The target is a universal stress protein from Deinococci: MYKRILLPTDGSPCSEKALRQGLELAKTLGAQATVLYVIEDPTAHLPLLPEGVPYEVQLYEDLRRSADAALARAKEIADEVGVPVRTEQLEGLPVPAIVEAAKAYDLVVMGTHGRTGMEKLLLGSVTDGVLHRTHTPVLVVRCA

The starting binder is a nanobody, numbered sequentially along its chain: EVQLVESGGGLVQAGGSLRLSCVASGIIVEYSRLAWYRQPPGNERDWVATIRGDQTVYADSVKGRFTVSRDNAKNTLYLQMNSLEPEDTATYYCWDFFNAIWGQGTLVTVSS

The predicted pose of the binder on its target:
Amino acid sequence: MYKRILLPTDGSPCSEKALRQGLELAKTLGAQATVLYVIEDPTAHLPLLPEGVPYEVQLYEDLRRSADAALARAKEIADEVGVPVRTEQLEGLPVPAIVEAAKAYDLVVMGTHGRTGMEKLLLGSVTDGVLHRTHTPVLVVRCA
Amino acid sequence: EVQLVESGGGLVQAGGSLRLSCVASGIIVEYSRLAWYRQPPGNERDWVATIRGDQTVYADSVKGRFTVSRDNAKNTLYLQMNSLEPEDTATYYCWDFFNAIWGQGTLVTVSS
Repeated sequence: MYKRILLPTDGSPCSEKALRQGLELAKTLGAQATVLYVIEDPTAHLPLLPEGVPYEVQLYEDLRRSADAALARAKEIADEVGVPVRTEQLEGLPVPAIVEAAKAYDLVVMGTHGRTGMEKLLLGSVTDGVLHRTHTPVLVVRCA
Repeated sequence: EVQLVESGGGLVQAGGSLRLSCVASGIIVEYSRLAWYRQPPGNERDWVATIRGDQTVYADSVKGRFTVSRDNAKNTLYLQMNSLEPEDTATYYCWDFFNAIWGQGTLVTVSS
């Protein structure tokens, strides 16, 4: 049975819906819950500049603010559900990071979409990519 | 919580070599944008090098003498310092750009 549940979030309403359902499941099963935020640097493919430049300072402040907000919101949801959570953050690409992290877990709970919310697609690119690559069971929560 | 712990500093003769380590927790070194800085006695911190993925850039004052590397299995960042000069005397720090976190530093003293 599921004892360790991974709950990826990107701060979107869809990911928060999945997070809430995953936390309810963790509570029912007495499972450990870990919320994961993947920090995606949009400049990772660009040449690295010496020391960095002012735009990199602002970029990292923005990335940190987004991560902090998403994780703080996840803790609020966990408090509402009444279940403790661990939080983790990783810099990288969402699909590889989630697939690697999932190796230490019994279940991954994800929404159908993420921040881009391409409503005409059945699944967002991150959820689709994770489903194709992980051997860990994935519970997909449909976003309305 | 994020922690960076530097080690490997010490006293070395000019022309010598030294390797510094920065052991990280709470981040994954492989995916992080990290830097080495140094603070000479009585001076401001100076940028030494930055690493992200397979890309590394160096300050002009250390190019060709210093090399940054990492061991992803040990979650550790390294600074290999060769051809050391008295001007390289400083406390060396690793820095995590995302969390804006410094390590505690490790002192390198280069005697002439």

Every gain or loss of binding described here, like every structure, comes from computation and not from measurement.

## Mutant 1: R33→V

What is your call on R33→V in the binder's CDR1: keep, cut, or indifferent? Cut; predicted binding worsens. In the parent, meaning the best design so far, R33 forms a salt bridge with target E56 and lies against target Y60. Valine has neither the charge nor the reach of arginine, which may explain the loss, although the mutant cannot be placed reliably on the target.

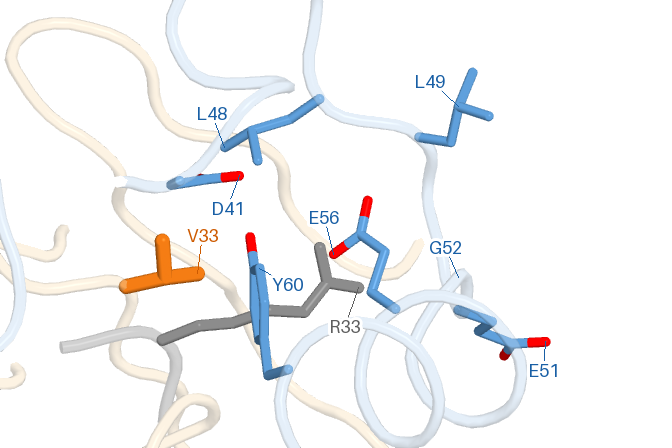
R33→V, with the old side chain in gray, the new one in orange, and target residues including E56 and Y60 in blue. Only one of the repeated predictions is pictured each time, with dashes for its possible hydrogen bonds; a bond that most other predictions lack is treated as absent in the text.

## Mutant 2: V57→D

What should we expect of V57→D in CDR2, relative to the parent? Binding is likely impaired. The binder's V57 rests on L48 and P50, a nonpolar stretch of a target loop. Where the aspartate ends up is uncertain, but a charge pressed against those side chains would probably give up water and get little in return.

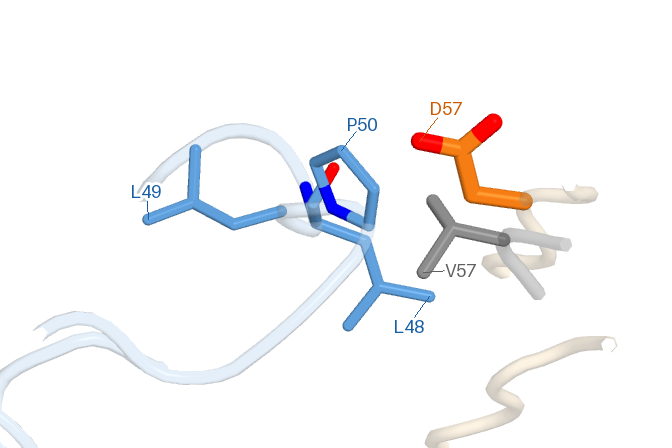
V57→D beside target L48, L49 and P50.

## Mutant 3: F97→E

Is the target predicted to be bound less tightly after F97→E in CDR3? Yes, less tightly. The ring of the binder's F97 meets Y60 on a target helix. No dependable structure emerges for the mutant, so we can only infer that trading an aromatic contact for a negative charge suits this site poorly.

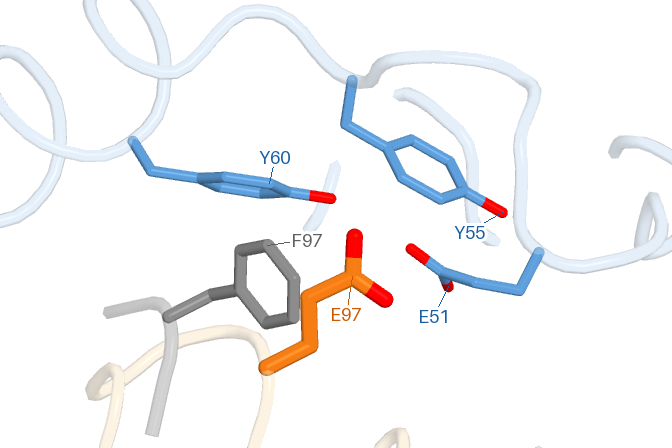
F97→E with target E51, Y55 and Y60.

## Mutant 4: V57→Y

How does V57→Y stack up against the parent on predicted binding? It falls behind. Tyrosine could in principle cover more of target L48 and P50 than valine does, but the model settles on no clear arrangement. Since aspartate also loses here, the site may object to bulk as well as to charge.

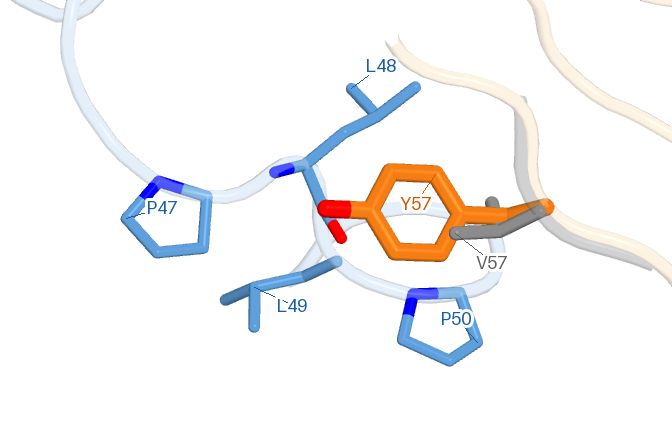
V57→Y laid onto the parent's pose, with target P47, L48, L49 and P50.

## Mutant 5: F98→M

Would you keep F98→M in CDR3 or drop it? Either way; predicted binding hardly shifts, so the parent stays. The binder's F98 nestles among target I39, Y60, L63 and R64, with a backbone hydrogen bond to R64. Methionine's contacts are unresolved, but the tie suggests that a flexible hydrophobic chain can stand in for the ring.

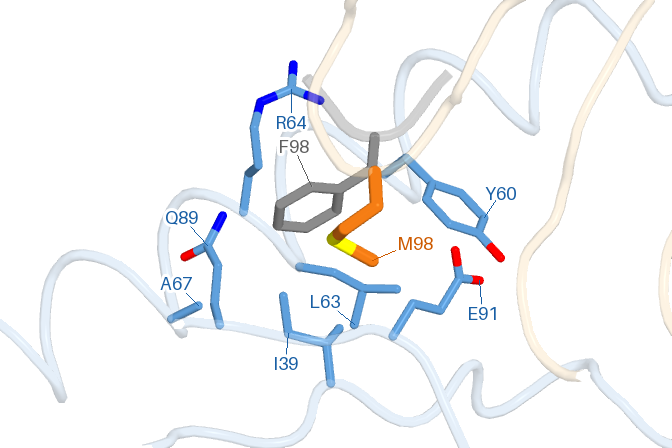
F98→M among target I39, Y60, L63 and R64.

## Mutant 6: V57→A

Could you tell me whether V57→A is likely to hurt the interaction? No, it probably stays about the same, and valine is retained. Where valine leans on target L48 and P50, alanine only grazes L48. That packing seems to be worth little, and staying small and uncharged may matter more at this position.

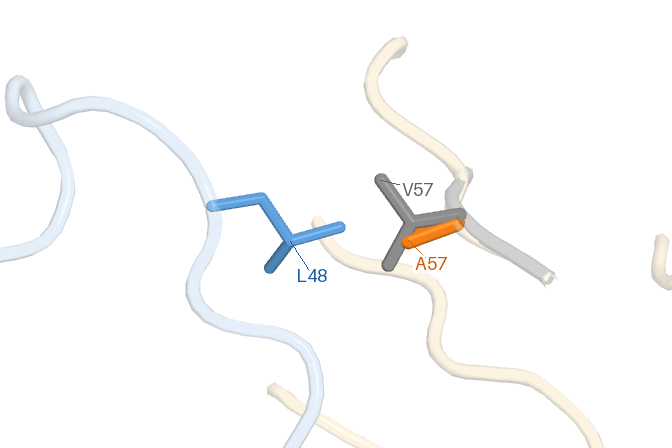
V57→A near target L48, with the parent laid onto the mutant's pose.

## Mutant 7: R33→Q

Keep, cut, or indifferent: which is it for R33→Q? Indifferent; computed binding is flat, and arginine remains. Glutamine cannot reproduce the salt bridge to target E56, and we cannot tell whether it still reaches target Y60. Given that valine loses and glutamine does not, length or polarity may count for more here than the charge itself.

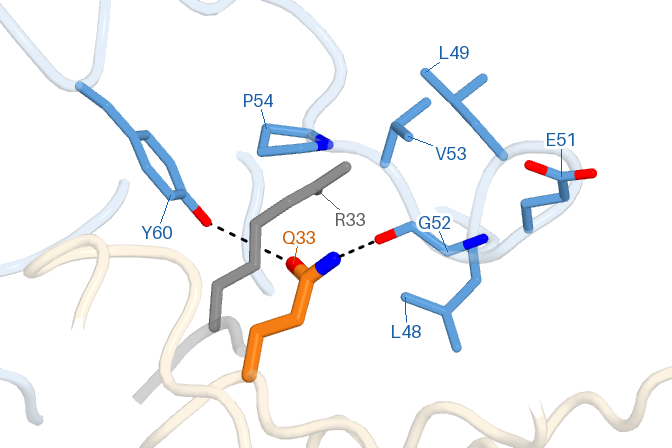
R33→Q with target residues including L48, E51 and Y60.

## Mutant 8: Q55→M

What binding outcome do you expect from Q55→M in CDR2? It is likely comparable to the parent, which keeps its glutamine. The binder's Q55 hydrogen-bonds to the backbone of target L46 and L48 and touches P47 and L48. Methionine gives up those bonds but lies along the target loop from H45 to L48, so broader packing plausibly makes up the difference.

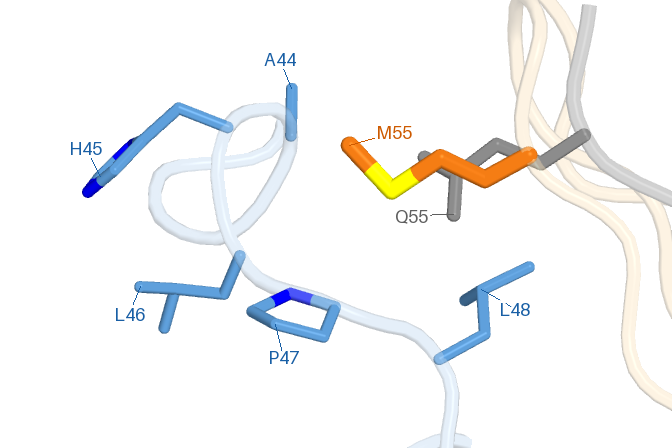
Q55→M along target residues A44 to L48.

## Mutant 9: F98→D

Will the target be held less tightly after F98→D? Yes, the prediction is for a looser hold. The substitution removes the ring that sits against target I39, Y60, L63 and R64, and no trustworthy placement is found for the mutant. You might imagine aspartate pairing with that arginine, but alongside the methionine result, this points to a need for hydrophobic surface.

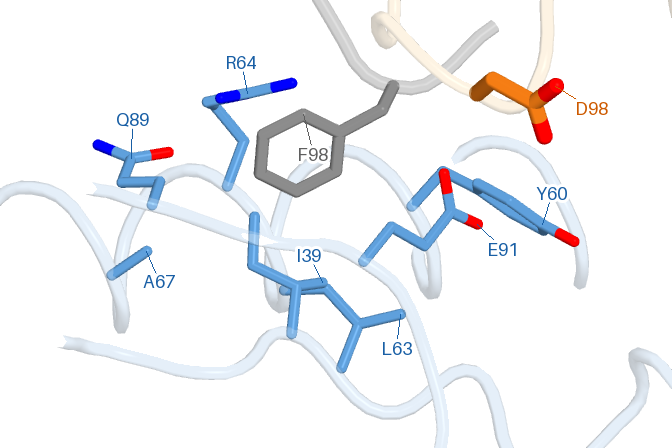
F98→D with target I39, Y60, L63 and R64.

## Mutant 10: F97→Y

Where does F97→Y stand against the parent on modelled binding? Roughly level, so it is not carried forward. Tyrosine preserves the ring that phenylalanine sets against target Y60, though its own position is in doubt. Compared with glutamate, it suggests that some polarity is acceptable in an uncharged aromatic side chain.

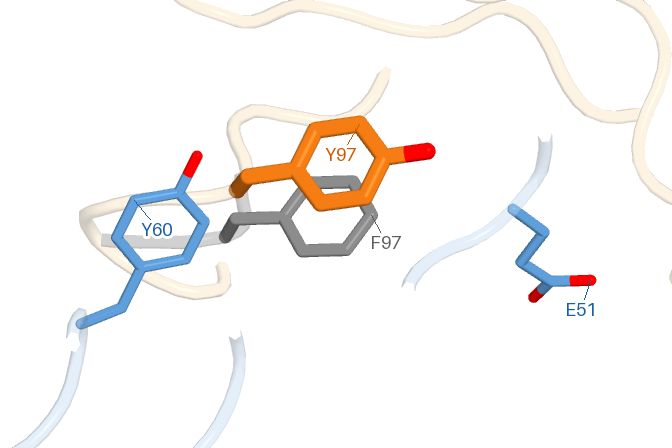
F97→Y beside target E51 and Y60.

## Mutant 11: V57→I

Should we keep V57→I or drop it? Drop it; predicted binding suffers. Isoleucine is just one carbon larger than the valine that touches target L48 and P50, and without a reliable structure the contacts cannot explain the loss. A tight space would fit the pattern, since alanine is tolerated while isoleucine and tyrosine are not, and aspartate carries the separate burden of a charge.

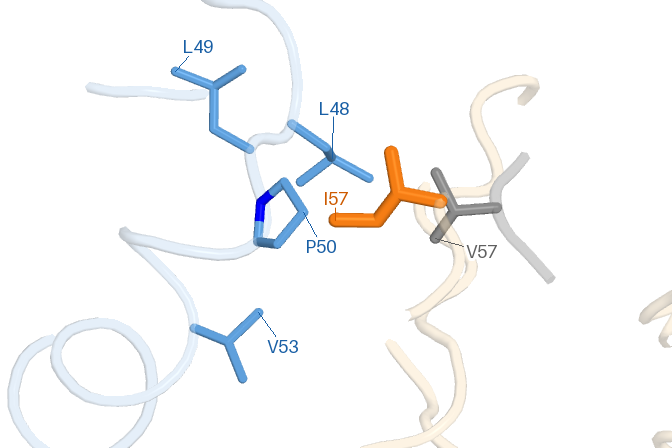
V57→I with target L48, L49, P50 and V53.

## Mutant 12: N99→F

Can anyone say whether N99→F in CDR3 is likely to hurt the interaction? No, it is predicted to help, and this mutant becomes the parent. Asparagine only brushes target R64 and Q89, whereas phenylalanine packs against target R64 and E91. Both are charged, but their side chains have hydrocarbon stretches on which a ring can rest, a plausible source of the gain. Elsewhere, binder Y31 picks up target L93, while binder I28 loses target L90.

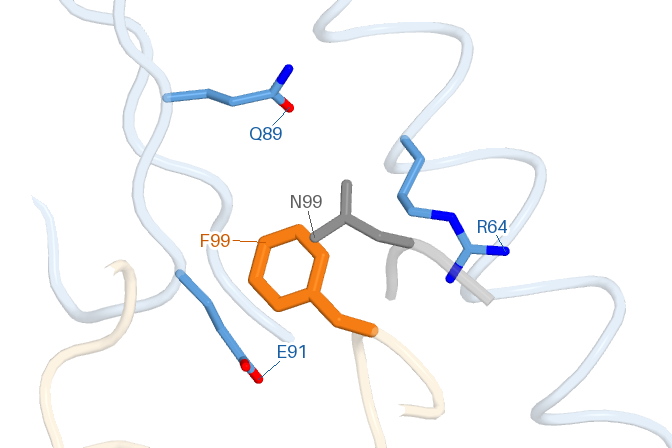
N99→F with target R64, Q89 and E91.

## Mutant 13: F97→Y alongside F99

Now that the parent carries F99, what is your call on F97→Y: keep, cut, or indifferent? Indifferent; predicted binding is flat again, and F97 stays. In this parent the phenylalanine lies against target E51 and G52, while tyrosine makes only glancing contact with target Y60.

The binder's framework also loses Y37's hydrogen bond and packing with target E51, and W47's hydrogen bond to the backbone of target P50. Binder I28 regains target L90, but the contacts do not clearly explain why these changes even out.

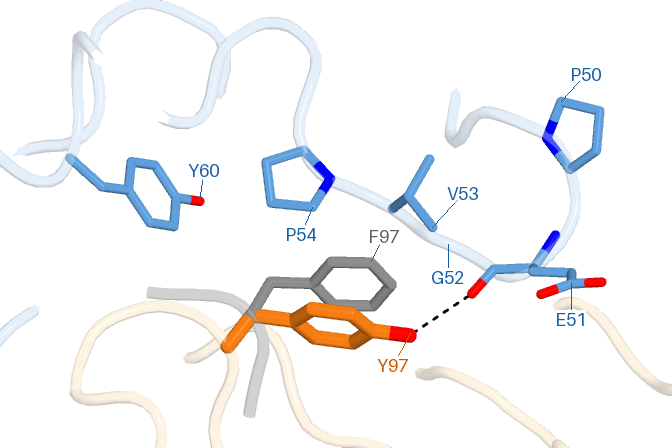
F97→Y with target residues including P50, E51, G52 and Y60.

## Mutant 14: Y31→F

What do you expect of Y31→F in CDR1, relative to the parent? Binding is likely comparable, so tyrosine is retained. The binder's Y31 covers target L93 and P96, and phenylalanine covers target G92 and P96. The ring appears to do the work on this patch, with little help from the hydroxyl.

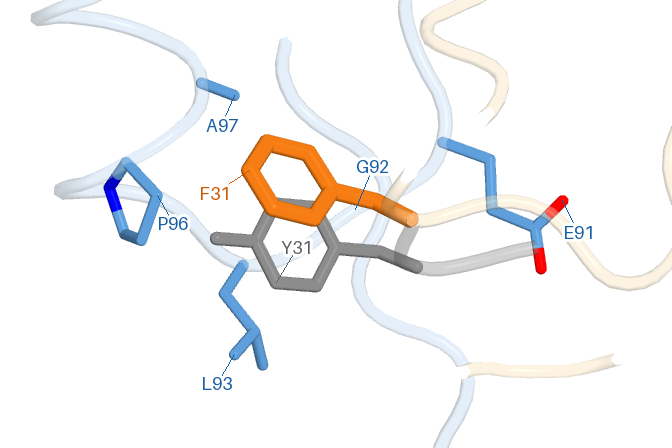
Y31→F near target G92, L93 and P96.

## Mutant 15: F98→L

Will the target be bound less tightly after F98→L? No, it is predicted to be bound far more tightly, and this mutant becomes the parent. Leucine keeps the contacts with target I39 and Y60, the packing on E91 and the backbone hydrogen bond to R64. It stops packing against target L63 and R64 and reaches D41.

Meanwhile, the backbones of binder G26 and I28 form hydrogen bonds with the backbone of target E91, and I28 settles against target G92. Perhaps the compact, branched leucine lets CDR1 close onto that strand. Methionine gives no such gain, but it is tried only without F99, so shape and context cannot be separated.

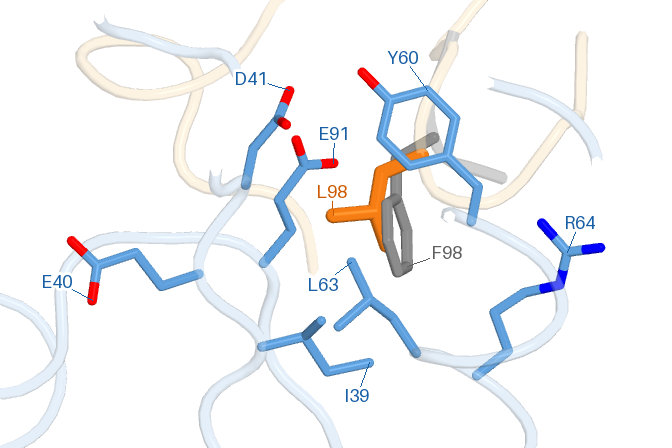
F98→L among target residues including I39, D41, Y60, R64 and E91.

## Mutant 16: F99→N

With L98 in place, how does F99→N compare with the parent on predicted binding? It lands far behind, so F99 stays. Phenylalanine here spans target I39, R64, Q89 and E91, whereas asparagine scarcely reaches R64 and Q89.

The binder shifts, losing the backbone bonds from G26 and I28 to target E91 and the contact between I28 and target G92. Binder R33 gains a salt bridge to target D41 and packing against E56 and Y60, apparently too little to compensate. The benefit of L98 thus seems to depend on having F99 beside it.

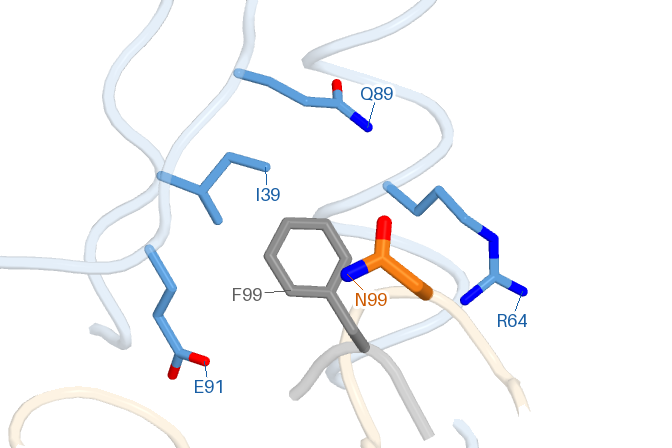
F99→N with target I39, R64, Q89 and E91.

## The resulting design

The best design carries F98→L/N99→F and is predicted to bind far better than the start, with a confidently modelled interface: EVQLVESGGGLVQAGGSLRLSCVASGIIVEYSRLAWYRQPPGNERDWVATIRGDQTVYADSVKGRFTVSRDNAKNTLYLQMNSLEPEDTATYYCWDFLFAIWGQGTLVTVSS

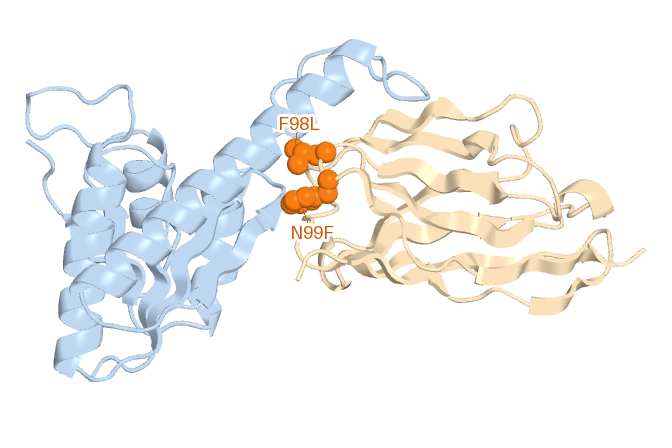
The whole final complex, with the target in pale blue, the binder in pale orange and the side chains of F98→L/N99→F as orange spheres.

So what does this target want from a binder? Above all, the predictions favor a hydrophobic pair in CDR3, leucine at 98 and phenylalanine at 99, over target I39, Y60, R64 and E91. With both present, the binder's backbone at G26 and I28 bonds to that of target E91. An aromatic ring, either phenylalanine or tyrosine, suits binder positions 31 and 97.

The target loop from T43 to G52 is held partly by binder Y37, W47, T50 and R52, whose alternatives are untested. Around it, the predictions favor a long polar side chain at binder position 33 and a small uncharged one at 57, and they accept glutamine or methionine at 55. They argue against valine at 33, larger side chains at 57, acidic residues at 57, 97 or 98, and a return to asparagine at 99.